Target, a YchJ-like middle NTF2-like domain-containing protein from Gallaecimonas: MQPDCLCGSALPYDRCCGPLHQGAEAANAEALMRARYCAHVVNRPQFILDSWHGSSRPSLADIAPFVALPWHDLVILGHQAGPSESFVTFLARYQDGDKLAFHLEKSRFVKEEGRWYFHSGSYPEPERNGPCPCGSGRKYKSCCRP

Starting design, a 68-residue minibinder: MTLEELVRERLRERLPWFRDDFEARIELAAKYSDDPLKNLYMVQVIDPNGGVLAVVALFPDQEIRSVF

Structure prediction before any mutation:
Amino acid sequence: MQPDCLCGSALPYDRCCGPLHQGAEAANAEALMRARYCAHVVNRPQFILDSWHGSSRPSLADIAPFVALPWHDLVILGHQAGPSESFVTFLARYQDGDKLAFHLEKSRFVKEEGRWYFHSGSYPEPERNGPCPCGSGRKYKSCCRP
Amino acid sequence: MTLEELVRERLRERLPWFRDDFEARIELAAKYSDDPLKNLYMVQVIDPNGGVLAVVALFPDQEIRSVF
Repeated sequence: MQPDCLCGSALPYDRCCGPLHQGAEAANAEALMRARYCAHVVNRPQFILDSWHGSSRPSLADIAPFVALPWHDLVILGHQAGPSESFVTFLARYQDGDKLAFHLEKSRFVKEEGRWYFHSGSYPEPERNGPCPCGSGRKYKSCCRP
Repeated sequence: MTLEELVRERLRERLPWFRDDFEARIELAAKYSDDPLKNLYMVQVIDPNGGVLAVVALFPDQEIRSVF
């Protein structure tokens, strides 16, 4: 039995992010987001760059320090799908000493010539009454945002 | 303008929930220039209780952008 994909989809890697890393097109922006996260975890920075829209694409040197972080998990919080523009809200966490640091982003994806590309992101506030992004199981307002 | 002042100004612009009592911990991620304002920085936003609430990048063009 193969372990689940590191993106947290509950599918094996070869049925989730693996095909995209091998050149298959993402069916939607969420699939691309999962593959981009997984590329951080498995150190495939060229996939991250190749799936970045050319108007905003950074260099390898720009992303390498962030790819190198000890990423722990990914949670997809929302997907606003459209035919040529989509938004994926996600929470990614990395190990920072004895605790998890988190990165909450609403990422904009655009479809051009039949391919999805990551374009840019914004940084929404976590829900105050929702679970704390640090993973404690407490509400955000009672944990990291007093 | 110092690096810390620049970072805090950009955090106020990009993170609508950022507050002045949060810490901005700045770490050089890549050096491109002797001008400290034209390098790549990893910035952790830390609440008064020590929780890391965000990790963002300040790029050499002095803008915060995603690295995902």

The site spans target helices bearing His40, Asp62 and Phe66, strands bearing Tyr94, His103 and Glu105, the loop around Tyr123, and the C-terminal region near Cys144. The binder meets it mainly through strands and loops. Nothing is measured in a laboratory: all structures and effects are computed. Each trial alters the best design so far, and substitutions always refer to the binder.

Trial 1 makes Y32W in a loop, where Tyr32 touches target Ala61 and hydrogen-bonds to both the backbone and side chain of Asp62. With this substitution, affinity is expected to decrease. Trp32 retains all but the backbone bond, suggesting that an indole cannot fully replace the tyrosine hydroxyl. The starting design stands.

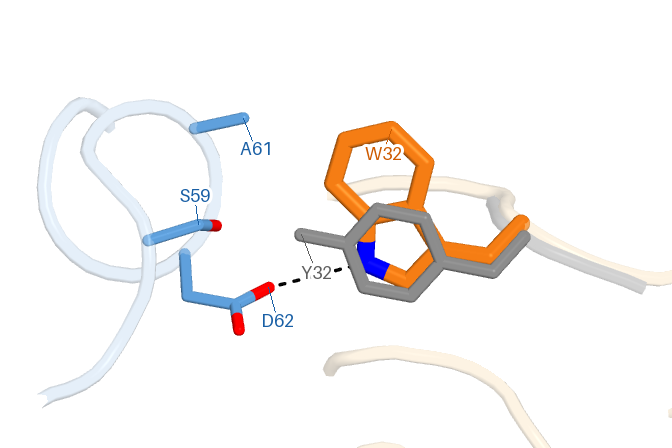
Y32W near target Ser59, Ala61 and Asp62, with the old side chain gray, the new one orange and target residues blue. Throughout, dashed lines are the polar contacts of just the one model drawn; a bond that most other predictions lack is treated as absent in the text.

Trial 2 makes F22Y at a loop residue lying against target Arg145. Evaluated computationally, it neither helps nor hurts binding. Tyr22 hydrogen-bonds to the arginine, perhaps merely replacing bonds to water, and is not kept.

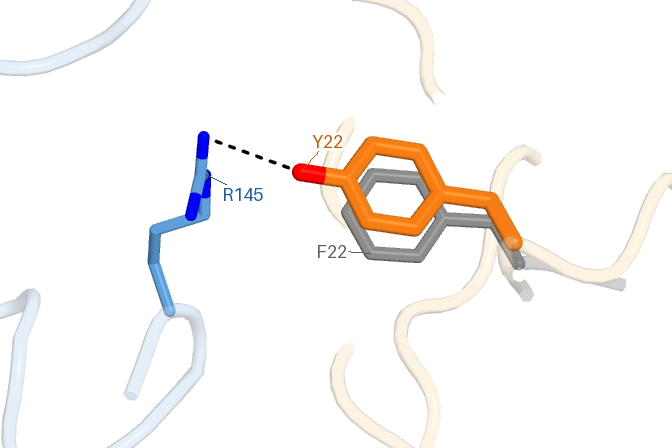
F22Y beside target Arg145.

Trial 3 combines I64Q/F68Y. Ile64, in strand 4, grazes target Tyr123, while the terminal Phe68 sits among target Met33, His40, Trp71, Phe90, Ala92 and His103, its backbone bonded to Arg36. The pair is predicted to render the binder far less potent at binding. The variant cannot be placed reliably, so its contacts are unknown. Burying a hydroxyl in a largely nonpolar pocket could be costly, but neither substitution is tested alone. Both are dropped.

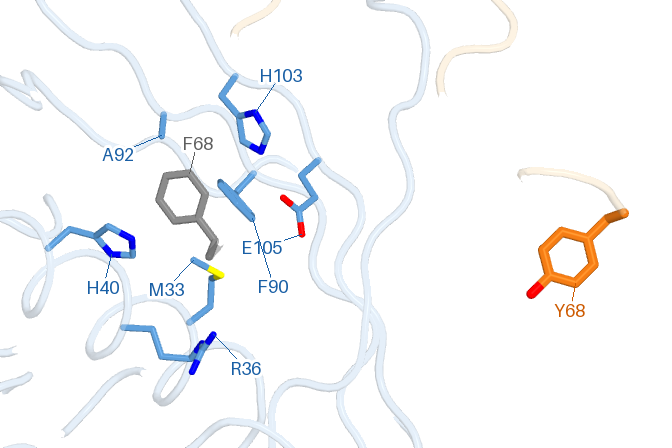
F68Y, laid onto the earlier design's pose, among target Met33, His40, Phe90 and His103.

Trial 4 introduces S66H. This loop serine hydrogen-bonds to target Glu105, touches Phe118 and bonds through its backbone to Tyr123. The mutant's predicted classification is affinity-reducing. His66 still bonds to Glu105 and Tyr123 and also reaches target Gly121, so a shortage of contacts is not the explanation. The ring may crowd a space suited to serine, which stays.

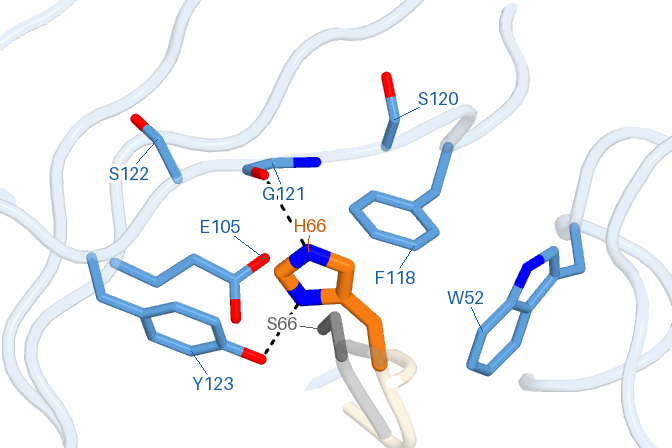
S66H with target Glu105, Phe118, Gly121 and Tyr123.

Trial 5 changes the binder by M42Y in strand 2, where methionine rests on target Phe66 and Leu69. What follows for modelled binding is impairment. Tyr42 reaches only Phe66, probably because a rigid ring follows this hydrophobic patch less well. Met42 remains.

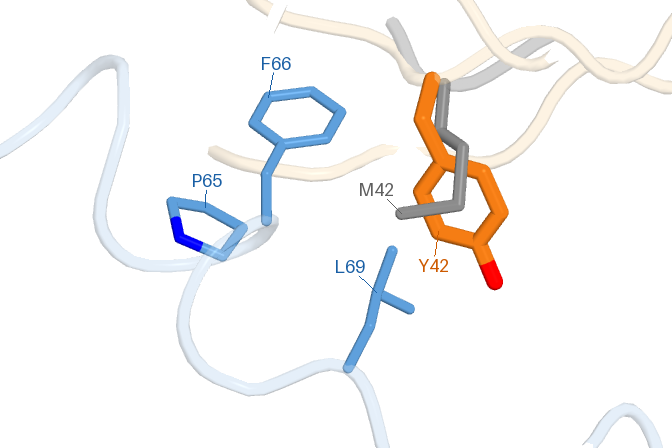
M42Y against target Pro65, Phe66 and Leu69.

Trial 6 makes L40V, also in strand 2, where leucine contacts target Asp62 and Phe66. On this prediction, binding would be stronger. Val40 touches only Asp62, while binder Ala30 now meets target Ala61 and binder Tyr32 gains a hydrogen bond to target Ser59. Other contacts lapse, including the bond from binder Gln44 to target Asp96. The shorter, strand-favoring side chain may let its neighbours settle against the target helix. L40V is carried forward.

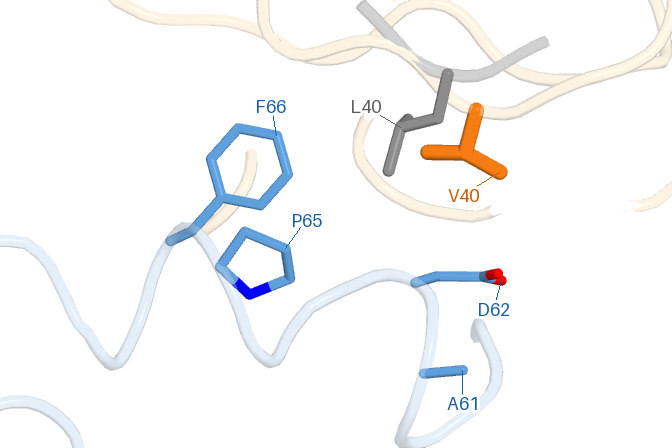
L40V near target Ala61, Asp62 and Phe66.

Trial 7 applies F22Y to the Val40 design, in which Phe22 has no persistent target partner. In that event, predicted affinity stays about where it is. Tyr22 again bonds to target Arg145 without evident benefit and is set aside.

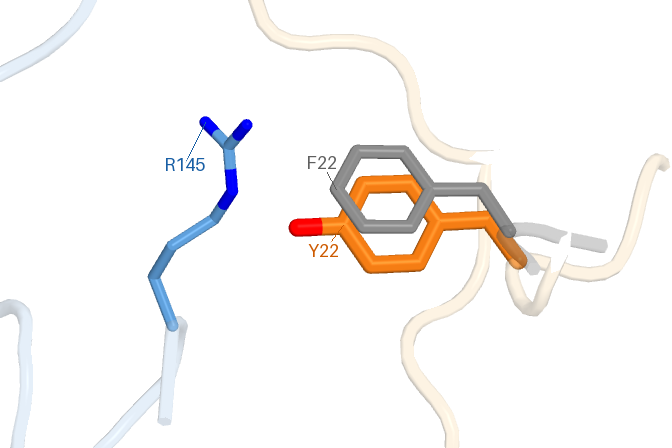
F22Y and target Arg145.

Trial 8 introduces G51T at a loop glycine that makes no lasting contact with the target. In the computed evaluation, this helps binding. Thr51 nestles against target Phe102 and Cys144, although binder Phe68 loses its contact with target His40. Threonine plausibly fills vacant space and restrains a flexible loop. G51T joins L40V in the best design so far.

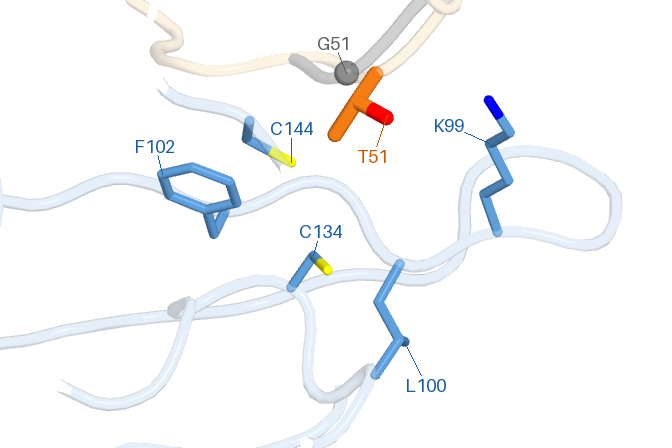
G51T among target Lys99, Phe102 and Cys144.

Trial 9 tests F22Y in this background, where Phe22 leans on target Pro146. The binder is expected to be about equally potent at binding. Tyr22 only brushes target Arg145, and such shifting contacts suggest a peripheral position. Phe22 is retained.

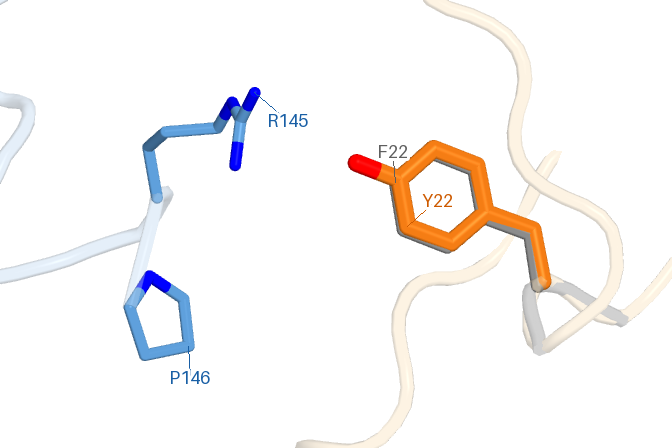
F22Y near target Arg145 and Pro146.

Trial 10 combines M42L/D47N. Met42 now touches target Pro65, Phe66 and Leu69, and the loop residue Asp47 lies just within reach of target Cys144. This mutant is classified by prediction as affinity-enhancing. Leu42 holds Phe66 and Leu69, and Asn47 hydrogen-bonds to the Cys144 backbone. Binder Phe59, Val67 and Phe68 gain contacts with target Phe66, Trp71 and Tyr37, respectively. Leucine preserves hydrophobic packing, and an amide can donate a hydrogen bond where a carboxylate cannot, so either could contribute. Both are carried forward.

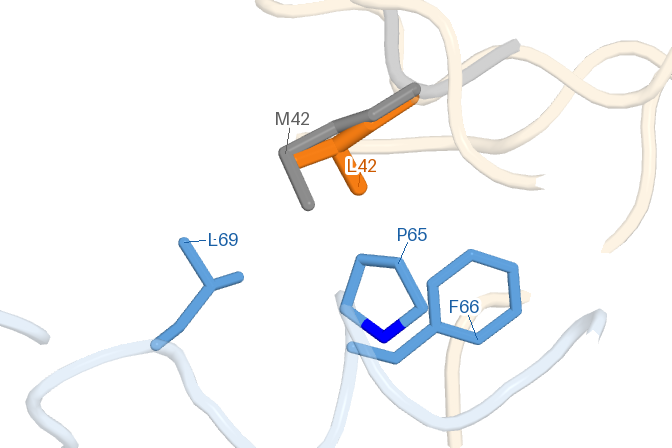
M42L against target Pro65, Phe66 and Leu69.

Trial 11 changes strand 1 by A30S, where alanine skims target Ala61 and Asp62. The computed result is no net effect on binding. Ser30 touches and hydrogen-bonds to Asp62, a gain possibly offset by the cost of shedding water. Ala30 stays.

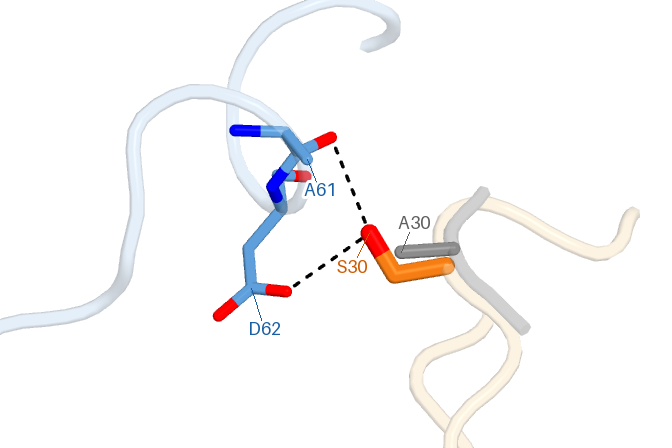
A30S beside target Ala61 and Asp62.

Trial 12 makes A29M at the adjacent strand position, which contacts target Pro65. On this prediction, binding would be much weaker. Met29 reaches Phe66 as well as Pro65, but binder Tyr32 loses its bond to target Ser59 and its packing against Asp62. The longer side chain may wedge the strand out of position along the helix. It is discarded.

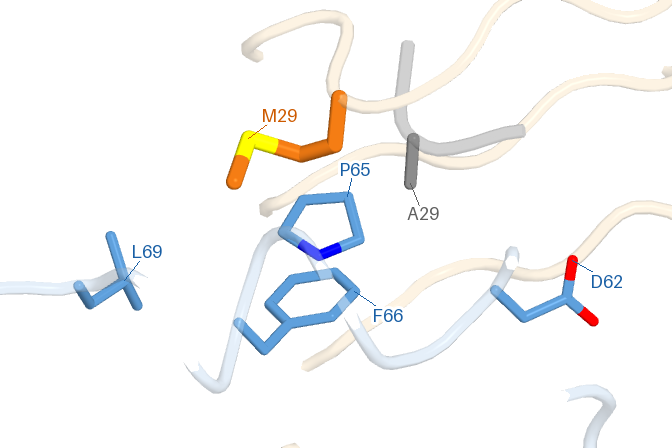
A29M with target Asp62, Pro65, Phe66 and Leu69.

Trial 13 combines L53W/S66V. Leu53, in strand 3, rests on target Phe102 and Cys144, while Ser66 engages target Glu105, Phe118 and Tyr123. With both substitutions, affinity is expected to fall sharply. Trp53 trades Phe102 for target Pro133 and Tyr140, and binder Asn47 and Asn49 lose their bonds to the backbone of target Cys144 and Cys143. Val66 touches Glu105 but cannot hydrogen-bond to it. Either disturbance might explain the result, and neither substitution is kept.

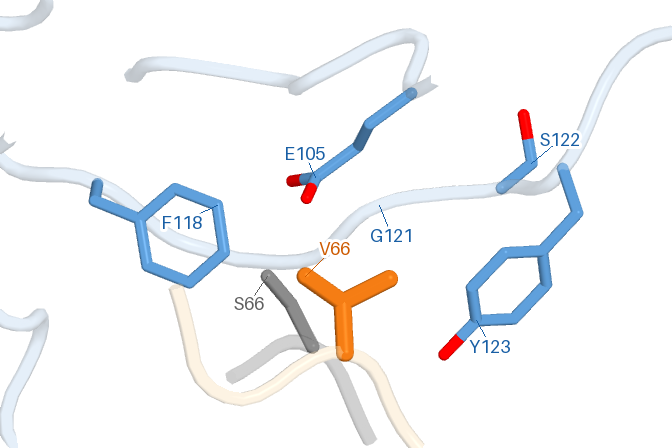
S66V among target Glu105, Phe118, Gly121 and Tyr123.

Trial 14 combines R25H/L53F. Arg25, in strand 1, forms a salt bridge with target Asp96, and Leu53 contacts target Phe102 and Cys144. As modelled, the pair hurts binding. His25 has no stable partner, whereas Phe53 adds target Tyr140 and Pro146 to leucine's contacts. Binder Asn49 loses its bonds to target Lys99 and Cys143. Lost polar interactions may outweigh the extra packing, though the substitutions' effects cannot be separated. Both are dropped.

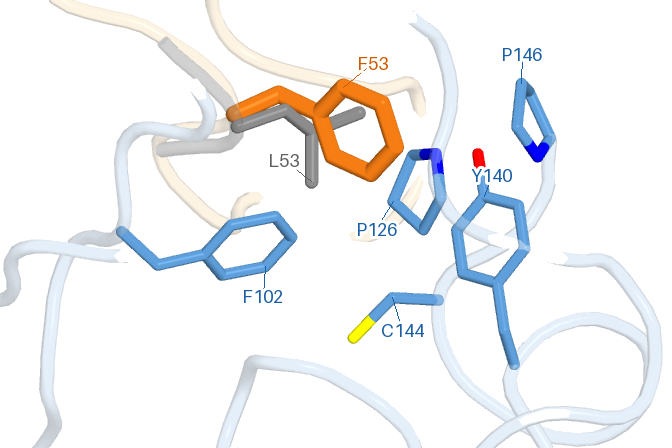
L53F with target Phe102, Tyr140, Cys144 and Pro146.

Trial 15 makes L42P, replacing the leucine that lies on target Phe66 and Leu69. Relative to the best design so far, the binder is predicted to bind less potently. Pro42 touches target Pro65 and Phe66 but, like Tyr42, misses Leu69, and the salt bridge from binder Arg25 disappears. Lacking a backbone NH, proline may also distort the strand. Leu42 stays.

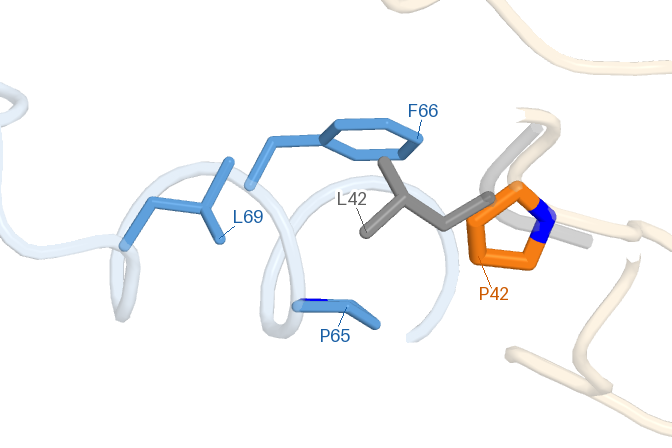
L42P near target Pro65, Phe66 and Leu69.

Trial 16 introduces L53I at the leucine facing target Phe102 and Cys144. Its computed classification is affinity-neutral. Ile53 keeps only Phe102, while binder Arg19 gains a bond to the backbone of target Pro146. A similarly sized aliphatic residue seems tolerated, but Leu53 is retained.

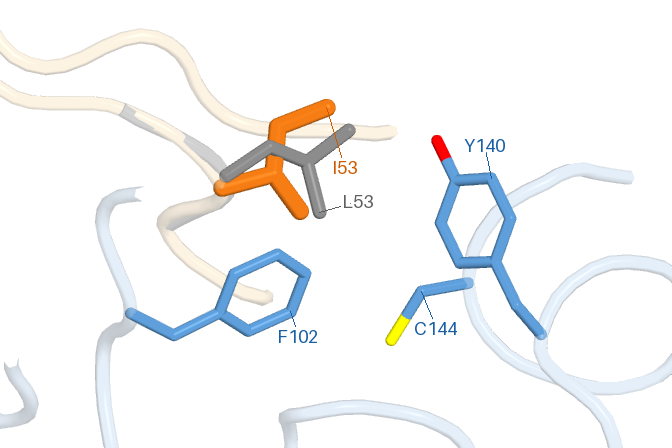
L53I beside target Phe102, Tyr140 and Cys144.

Trial 17 changes the binder by Y32F. At this stage Tyr32 hydrogen-bonds to target Ser59 and Asp62 and rests against the latter. The predicted consequence is impaired binding. Phe32 loses both bonds and contacts target Leu60 instead, while binder Val40 and Phe59 lose touch with Asp62. Together with Y32W, this suggests that the hydroxyl anchors this edge of the interface. Tyr32 remains.

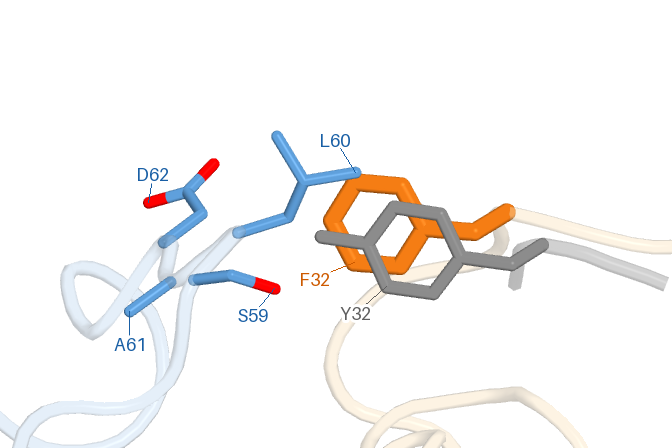
Y32F near target Ser59, Leu60 and Asp62.

Trial 18 combines two loop substitutions, W17Y/S66Y. Trp17 hydrogen-bonds to the backbone of target Tyr123 and touches Glu125, and Ser66 meets target Glu105, Phe118 and Tyr123. On this prediction, the pair would make binding far weaker. Tyr17 lies on target Pro124 and Glu125 without the backbone bond. Tyr66 bonds to the backbone of target Gly121 but no longer to Glu105 or Tyr123. Crowding at binder position 66 would fit the earlier variants, although W17Y may share responsibility. Neither is kept.

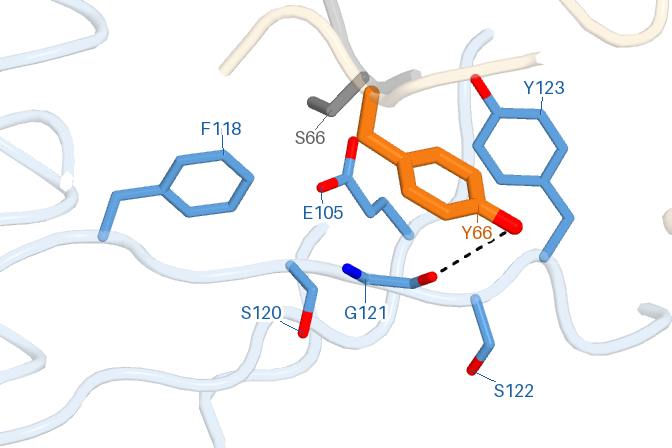
S66Y among target Glu105, Gly121, Ser122 and Tyr123.

Trial 19 makes V67R in the terminal loop, where valine contacts target Phe66 and Trp71 and bonds through its backbone to His40. With this substitution, affinity is expected to decrease greatly. Arg67 retains only Phe66, probably because a long, charged side chain fits poorly in this aromatic recess. Val67 stays.

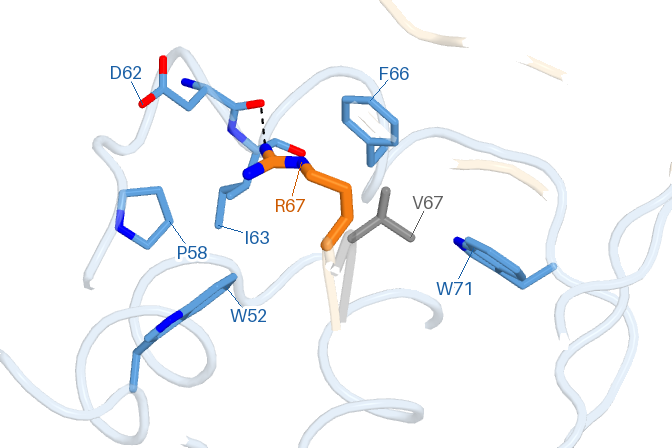
V67R with target Trp52, Asp62, Phe66 and Trp71.

The best design overall comes from trial 10 and carries L40V/M42L/D47N/G51T. Its interface is modelled with confidence, and it is predicted to bind far better than the starting design.

Final sequence: MTLEELVRERLRERLPWFRDDFEARIELAAKYSDDPLKNVYLVQVINPNGTVLAVVALFPDQEIRSVF

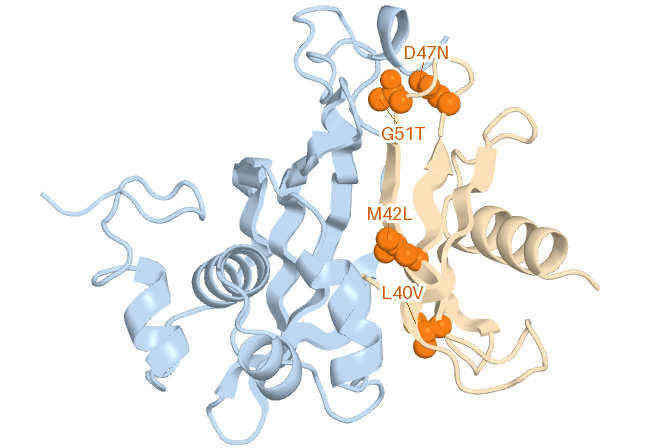
The whole final complex, with the target pale blue, the binder pale orange and side chains that differ from the start as orange spheres.

Against this target, the predictions favor a binder whose hydrophobic tail places Val67 against target Phe66 and Trp71, and Phe68 in the pocket lined by target Met33, Tyr37 and Phe90. Just before these, they favor the small, polar Ser66 for target Glu105. Along the target helix from Asp62 to Phe66, compact binder residues fare best: Ala29, Val40 and an aliphatic residue at position 42 that reaches target Leu69, with the Tyr32 hydroxyl bonding to target Ser59 and Asp62. Near target Phe102 and Cys144, the preferred binder has Thr51 and leucine or isoleucine at position 53. Binder Asn47, Arg25 and Trp17 supply polar links, though their support, like that for Phe68, comes only from paired substitutions.

The predictions disfavor bulk at binder positions 29 and 66, tyrosine or proline at 42, arginine at 67 and loss of the hydroxyl at 32. Added hydroxyls at 22 and 30 bring no predicted gain, even when they form a new hydrogen bond.